# Designing a nanobody against a Pseudonocardia MarR-type protein

The target is an HTH marR-type domain-containing protein from Pseudonocardia.

Target sequence: MLSLIRVLGSLERQLTQHLESVLATEGLNIDQWRVLELLADGVGLPMSRIAHHLLVPGATLTKIVDRLTDASLVYRRVDQADRRRVLVLLGDRGQLVYHRLSPMARRVEREFLVEIGVDPKMMYQILGQVAKARLLQPRA

Starting nanobody, numbered sequentially along the chain: EVQLQASGGGLVQAGGSLRLSCAASRSISSFFTGGWYRQAPGKQRELVASIFDNGKKLYPDSVKGRFAISRDNAENTVYLQMNSLKPEDTAVYYCNTITKSLKAFWGQGTQVTVSS

Computed backbone of the complex, before any changes:
């Protein structure tokens, strides 16, 4: 019998492998995609919030954001509300890439669930309840 | 395995038009999305048009209103109509498709050169 943490880790790893083949069509890896996905609503986030969501050290996030900046997908600016903070935002190219990849990512997710015998509707209902928990932070 | 043949490139004067074709070795009715990319010397490859199986189309602002992507399932071909061409559109153009099993296939590049 597998533990919950082993099952979740295995699912995350396998889903990531399927996503990476699609992400490669835009020259992205999973960490870069996770950043674009966080920024998709267009409001921008401070580096500390992005690092928290990705669960990576700040130096690691700096490398990821630098590469996204070099690809002209994101840009940085000083936060007007706190001038010591740097916000990261999607640029116009980043929005275009996100909108191309997002339907593919959703299809990867759905096809993966079907392949392992899980009803996607039931899974999204469960995940919707879990996302309201403090640990997963609201998406809106 | 899907093979894609991109064609229709060439030299054209500014303001002119070209139609690029991306012919597939298999039925394109099984494709989830098709796309056209371009790469100019010293620049990164960029998406210039995308079409999904539900008919949704995406374009960057730099080509919106000038470029039109389409598909012809009977001919297994994805097209890019490029109008009002500018020198900055000069690049090698590549097509790709992504199947419903989410496998990606790329065509060879075709050169588009727009002279002033």
């Amino acid at each position: 019998m597998l533990s919950l943490i082993r099952v979740l880790g295995s699912l995350e790893r396998q889903l990531t492998q399927h996503l990476e083949s699609v992400l490669a069509t835009e020259g992205l890896n999973i960490d870069q995609w996770r950043v674009l996905e966080l920024l998709a609503d267009g409001v921008g986030l401070p580096m500390s919030r992005i690092a928290h969501h990705l669960l990576v050290p700040g130096a690691t996030l700096t490398k990821i954001v630098d590469r996204l900046t070099d690809a002209s997908l994101v840009y940085r600016r000083v936060d007007q509300a706190d001038r010591r903070r740097v916000l990261v935002l999607l640029g116009d190219r980043g929005q275009l890439v996100y909108h191309r990849l997002s339907p593919m990512a959703r299809r990867v997710e759905r096809e993966f669930l079907v392949e392992i015998g899980v009803d996607p509707k039931m899974m999204y209902q469960i995940l919707g309840q879990v996302a309201k928990a403090r640990l997963l932070q609201p998406r809106a | 395995e899907v093979q894609l043949q991109a064609s229709g490139g060439g030299l054209v004067q500014a303001g002119g038009s070209l139609r690029l074709s991306c012919a597939a070795s298999r039925s394109i009715s099984s494709f989830f999305t098709g796309g056209w990319y371009r790469q100019a010397p010293g620049k990164q490859r960029e998406l210039v048009a995308s079409i999904f199986d539900n008919g949704k189309k995406l374009y960057p602002d730099s080509v919106k209103g000038r470029f039109a992507i389409s598909r012809d399932n009977a001919e297994n071909t994805v097209y890019l109509q490029m109008n009002s061409l500018k020198p900055e559109d000069t690049a090698v153009y590549y097509c790709n498709t992504i199947t419903k099993s989410l496998k990606a296939f790329w065509g060879q590049g075709t050169q588009v050169t727009v002279s002033s």

All structures and binding effects described here are predicted by computation, and none is measured.

## Leu58 to Thr and Leu102 to Gln

Replacing the nanobody's Leu58 with Thr and Leu102 with Gln is predicted to weaken binding greatly. In the parent sequence, Leu58 in CDR2 rests against target His99 and Arg100, while Leu102 in CDR3 meets target Val22, Arg107 and Val108. The mutant cannot be placed reliably. Both new side chains are more polar, so lost hydrophobic contact is a plausible cause.

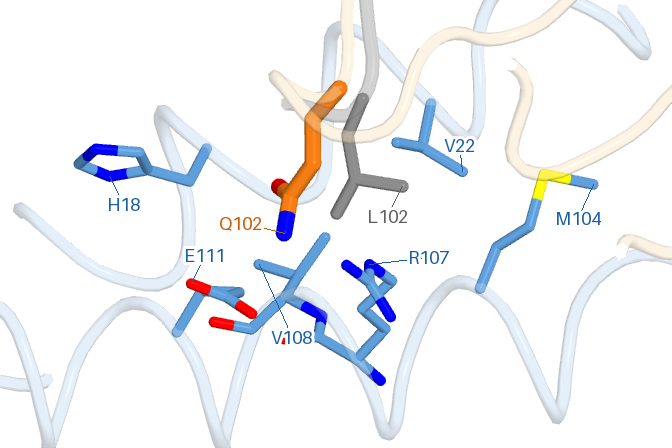
Leu102 to Gln, overlaid on the parent's pose near target Val22, Arg107 and Val108, with the old side chain gray, the new one orange and target residues blue. These views use one predicted model apiece and draw its polar contacts as dashes; only those that persist from model to model count as bonds in the text.

## Phe32 to Met and Ile98 to Arg

With Phe32 changed to Met and Ile98 to Arg, the nanobody is a much poorer predicted binder. Phe32 in CDR1 normally covers target Pro103, Met104 and Arg107, and Ile98 in CDR3 touches target Thr25 and Met104. No dependable binding geometry emerges. Removing a ring and adding a charge may both disturb the nonpolar packing around Met104.

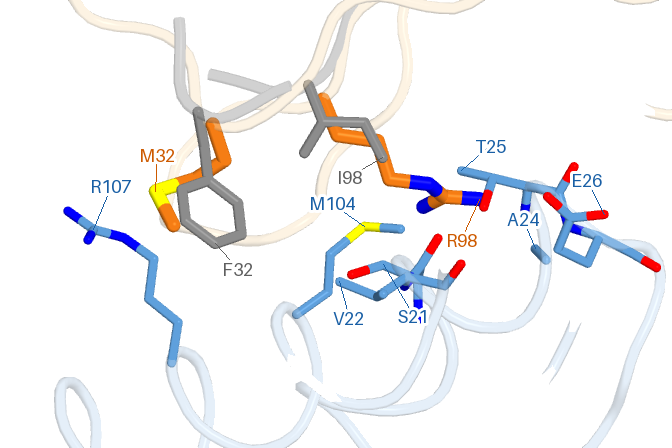
Ile98 to Arg and Phe32 to Met, overlaid on the parent's pose near target Thr25, Met104 and Arg107.

## Asn54 to Asp and Ile98 to Val

Asn54 to Asp, together with Ile98 to Val, is predicted to stabilize the complex. Position 54 in CDR2 makes no lasting target contact as either residue. Valine, one carbon smaller than isoleucine, keeps target Met104 but gives up Thr25. These contacts do not explain the gain, and neither replacement can be credited alone. Both enter the parent sequence.

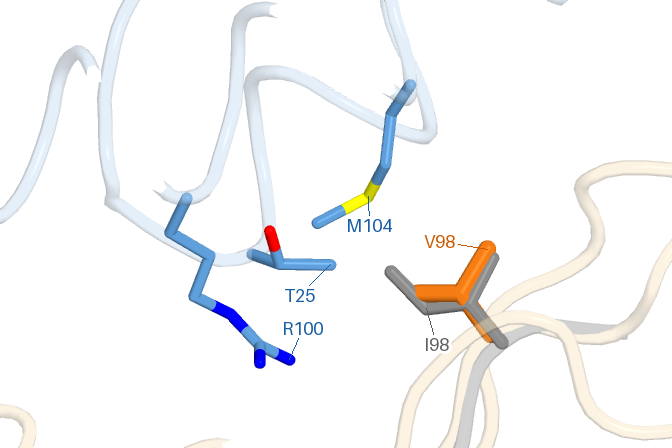
Ile98 to Val, with target Thr25, Arg100 and Met104.

## Phe32 to Leu and Leu58 to Asn

The mutant carrying Phe32 to Leu and Leu58 to Asn is predicted to bind far worse, and its position on the target is uncertain. Leucine is hydrophobic but lacks the flat face that Phe32 offers target Pro103, Met104 and Arg107. Asparagine puts a polar amide where Leu58 meets target His99 and Arg100. Either could loosen the fit.

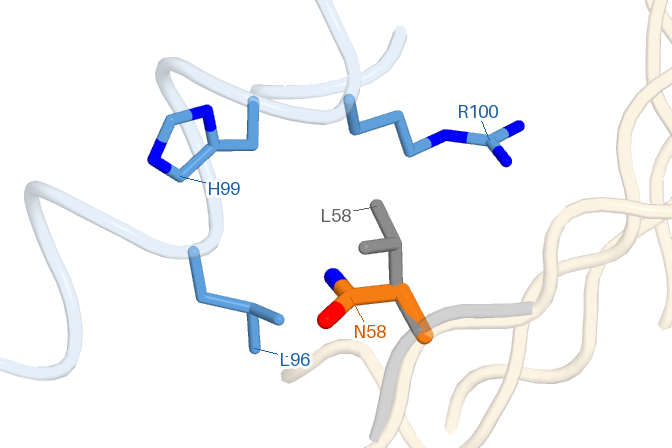
Leu58 to Asn, overlaid on the parent's pose beside target Leu96, His99 and Arg100.

## Phe52 to Gln and Lys100 to Gln

Changing both Phe52 and Lys100 of the nanobody to Gln is predicted to destabilize the complex severely. Phe52 in CDR2 lies against target Arg100 and Pro103. Lys100 in CDR3 lies along target Arg107 and hydrogen bonds to it through the backbone. The mutant has no trustworthy placement. Glutamine could in principle keep a backbone bond, so lost side-chain packing is a reasonable suspect.

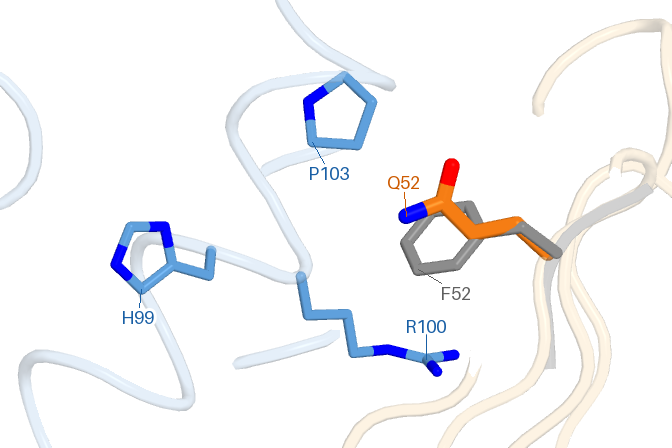
Phe52 to Gln, with target His99, Arg100 and Pro103.

## Gly35 to Asp and Asn96 to Gly

Gly35 to Asp with Asn96 to Gly gives a poorer predicted binder. Gly35 in CDR1 only grazes target Arg100, whereas Asp35 forms a salt bridge with it. However, removing the Asn96 side chain in CDR3 removes its hydrogen bond to that arginine. The nanobody's Thr33 and Ser50 also lose their hydrogen bonds to Arg100, and Tyr37 loses its packing there. The salt bridge apparently cannot repay the disrupted network.

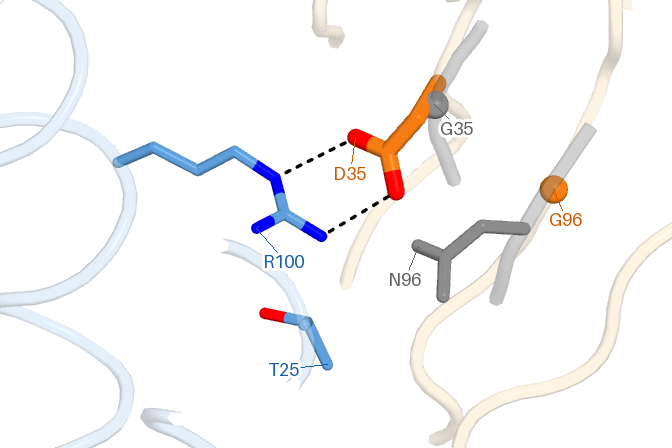
Gly35 to Asp and Asn96 to Gly, with target Thr25 and Arg100.

## Leu58 to Val and Leu102 to Phe

Predicted binding weakens sharply when Leu58 becomes Val and Leu102 becomes Phe, and the model settles on no clear arrangement. Both replacements are hydrophobic, which suggests that shape also matters. Valine may fall short of target His99 and Arg100, while phenylalanine may crowd target Val22, Arg107 and Val108.

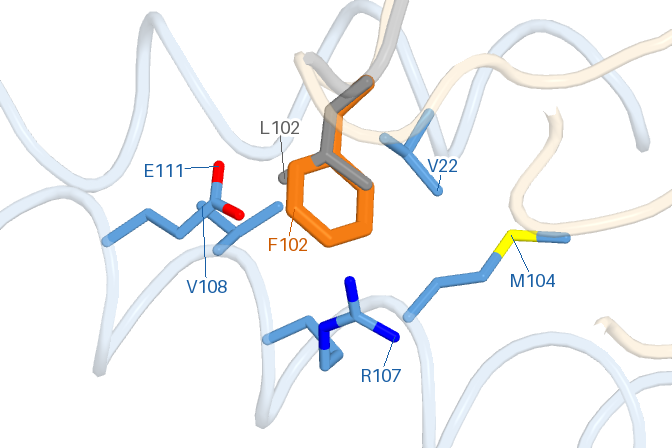
Leu102 to Phe, with target Val22, Arg107 and Val108.

## Phe32 to Trp and Tyr59 to Arg

Combining Phe32 to Trp with Tyr59 to Arg is predicted to destabilize the complex greatly, leaving the docking unresolved. Tryptophan stays aromatic but may fit poorly against target Pro103, Met104 and Arg107. Tyr59 in CDR2 only brushes target Leu96, yet arginine there adds positive charge facing an arginine-rich surface. The two effects cannot be separated.

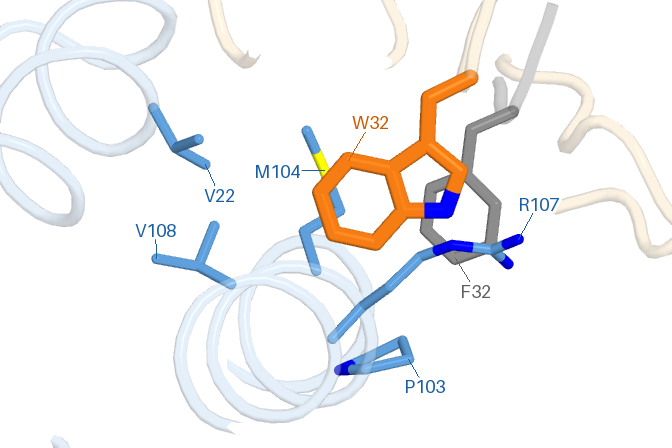
Phe32 to Trp, with target Pro103, Met104 and Arg107.

## Gly34 to Ile and Leu102 to Val

Gly34 to Ile plus Leu102 to Val is predicted to strengthen binding. Position 34 in CDR1 has only marginal contact with target Arg100 before and after. Val102 keeps target Arg107 and Val108, leaves Val22 and gains Glu111. The shorter side chain may seat better along this helix, or isoleucine may stiffen CDR1 where glycine allowed flexibility. Both replacements join the parent sequence.

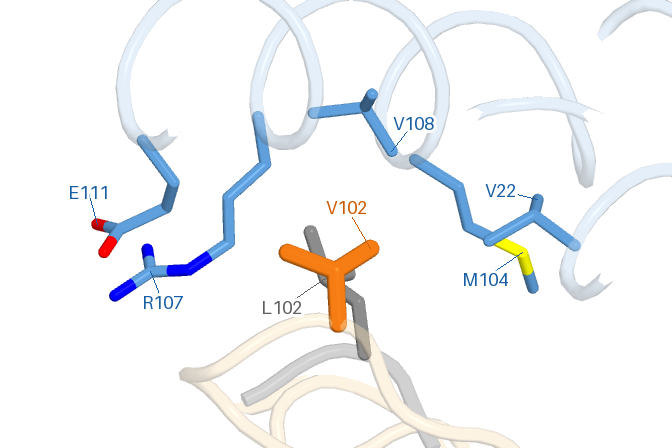
Leu102 to Val, with target Val22, Arg107, Val108 and Glu111.

## Leu58 to Met and Lys100 to Arg

The nanobody is predicted to bind worse with Leu58 changed to Met and Lys100 to Arg. Met58 keeps target His99 and Arg100 and also reaches Leu96. The nanobody's new Arg100 retains the packing and backbone bond with target Arg107, but brings its positive charge close to that residue. Framework Tyr37 also stops packing against the target's Arg100. Repulsion and this lost packing may outweigh the added contact.

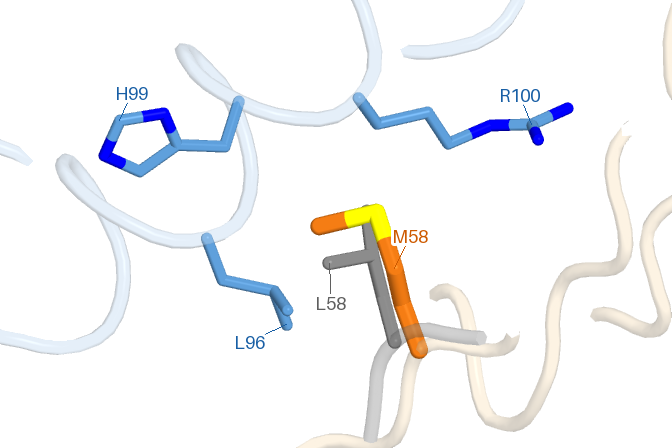
Leu58 to Met, with target Leu96, His99 and Arg100.

## Thr33 to Ile and Val98 to Thr

Replacing Thr33 with Ile and Val98 with Thr yields a far poorer predicted binder. Both positions still touch target Met104, but Ile33 in CDR1 has no hydroxyl and loses the hydrogen bond to target Arg100. The nanobody's Ser50 and Phe52 also cease to pack against that arginine. A loosened hold on Arg100 may explain the loss, though polar Thr98 beside Met104 could contribute.

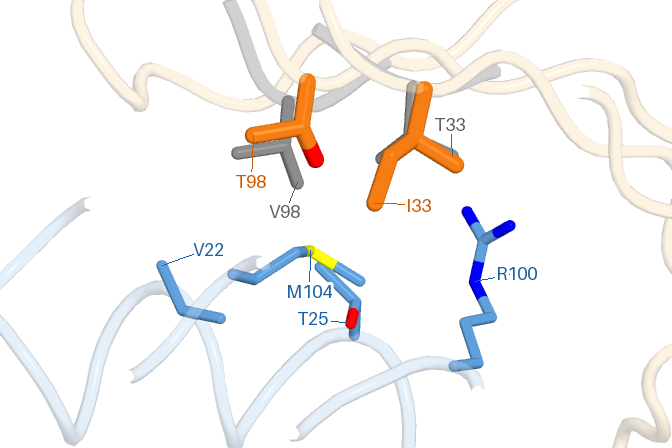
Thr33 to Ile and Val98 to Thr, with target Arg100 and Met104.

## Leu58 to Gln and Val102 to Ile

Leu58 to Gln paired with Val102 to Ile is predicted to weaken binding drastically, and no reliable complex results. Glutamine brings polarity to the contact with target His99 and Arg100, while isoleucine adds a carbon beside target Arg107, Val108 and Glu111. Every mutant so far that changes Leu58 fares worse, which casts suspicion on that position, although each carries a second replacement.

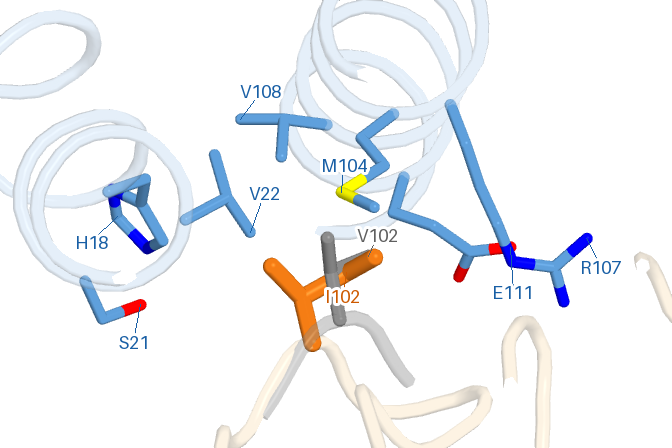
Val102 to Ile, with target Arg107, Val108 and Glu111.

## Phe32 to Ile and Thr33 to Ile

Putting Ile in place of both Phe32 and Thr33 is predicted to destabilize the complex markedly. The mutant's orientation is undetermined. CDR1 gives up the ring that covers target Pro103, Met104 and Arg107, along with the hydroxyl suited to bonding target Arg100. Hydrophobic bulk seems an inadequate substitute for this pair.

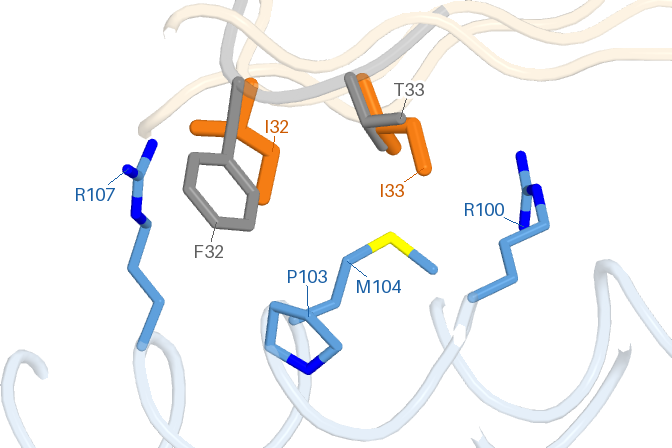
Phe32 to Ile and Thr33 to Ile, with target Arg100, Pro103, Met104 and Arg107.

## Ile34 to Met and Lys100 to Ser

This mutant, with Ile34 changed to Met and Lys100 to Ser, is predicted to bind much worse. Position 34 still hardly meets target Arg100. Ser100 keeps the backbone bond to target Arg107 but no longer packs against it. Elsewhere, the nanobody's Val102 loses target Glu111, and framework Gln44 loses target Ala71. Lysine's long chain may help seat the nanobody, though Met34 could also alter CDR1.

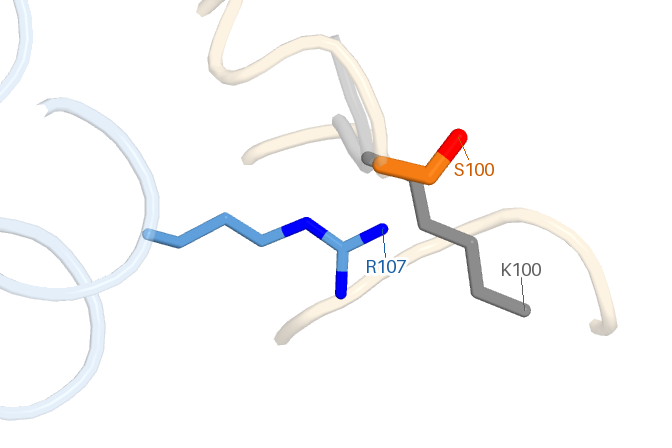
Lys100 to Ser, with target Arg107.

## Phe32 to Arg and Ser50 to Glu

A large loss in predicted binding follows Phe32 to Arg and Ser50 to Glu, with no convincing docking. Arg32 would replace aromatic packing with a positive charge near target Arg107. Ser50 in CDR2 touches and hydrogen bonds to target Arg100. Glutamate complements that arginine's charge, but may be too long for the space serine occupies.

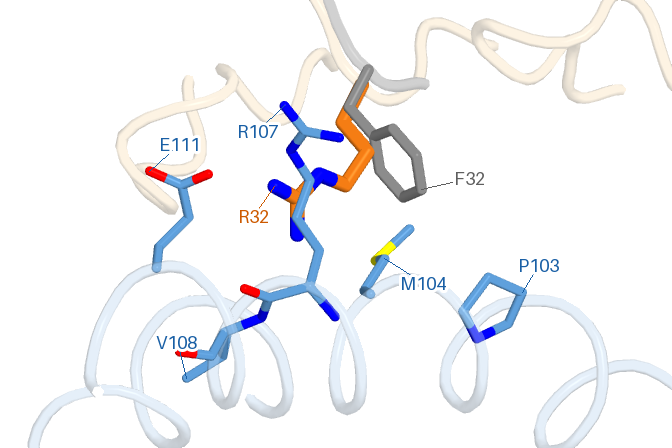
Phe32 to Arg, overlaid on the parent's pose near target Pro103, Met104 and Arg107.

## Ile34 to Leu and Ser50 to Lys

Ile34 to Leu with Ser50 to Lys is predicted to weaken binding severely, and the mutant cannot be positioned with confidence. Leucine is a modest change at a position that scarcely reaches the target. Lysine seems the likelier problem, since it exchanges a small hydrogen-bonding partner of target Arg100 for a long side chain of like charge.

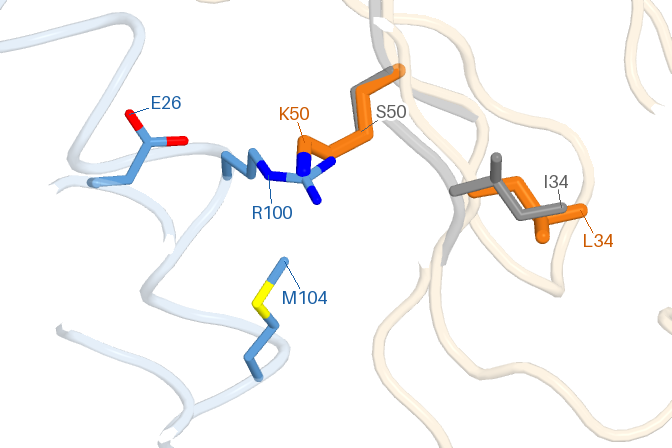
Ser50 to Lys and Ile34 to Leu, overlaid on the parent's pose near target Glu26, Arg100 and Met104.

## The resulting design

The best design carries Gly34 to Ile, Asn54 to Asp, Ile98 to Val and Leu102 to Val. It is predicted to bind far better than the starting nanobody, and its modelled interface is moderately confident.

Final sequence: EVQLQASGGGLVQAGGSLRLSCAASRSISSFFTIGWYRQAPGKQRELVASIFDDGKKLYPDSVKGRFAISRDNAENTVYLQMNSLKPEDTAVYYCNTVTKSVKAFWGQGTQVTVSS

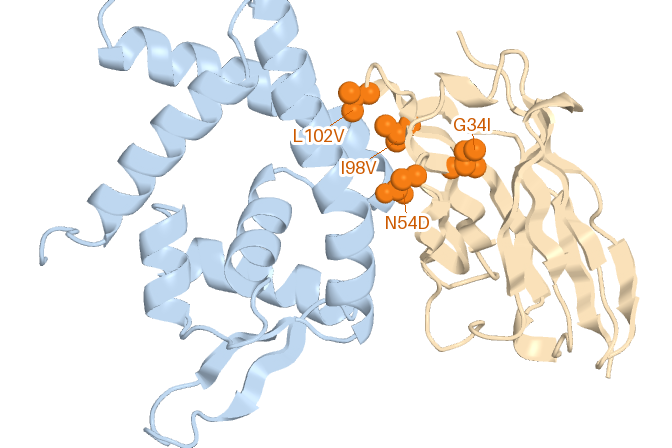
The whole final complex, with the target pale blue, the nanobody pale orange and side chains that differ from the start as orange spheres.

## What this target wants from a binder

The predictions favor a binder that surrounds target Arg100, at the center of a helical site. The nanobody's Thr33, Tyr37, Ser50 and Asn96 supply neutral hydrogen-bonding groups, while Leu47, Phe52 and Leu58 pack against the arginine. Framework residues extend the interface: Tyr37 also bonds to target Glu26, Leu47 and Pro60 meet Leu96, Trp106 meets Thr25, and Gln44 meets Ala71.

Farther along the helix, the predictions favor phenylalanine at binder position 32, over target Pro103, Met104 and Arg107, and lysine at 100, alongside Arg107. Compact valines suit position 98, against target Met104, and position 102, against Arg107, Val108 and Glu111. They arrive with Asp54 and Ile34, respectively, which may share the benefit despite making little or no contact.

Because all replacements come in pairs, the rules for single positions remain inferences. The predictions argue against replacing Phe32 or Leu58, removing the hydroxyl at 33, shortening Lys100, placing long charged side chains at 50, and bringing more positive charge close to the target's arginines. They favor keeping the network around target Arg100 intact over trading part of it for a new salt bridge.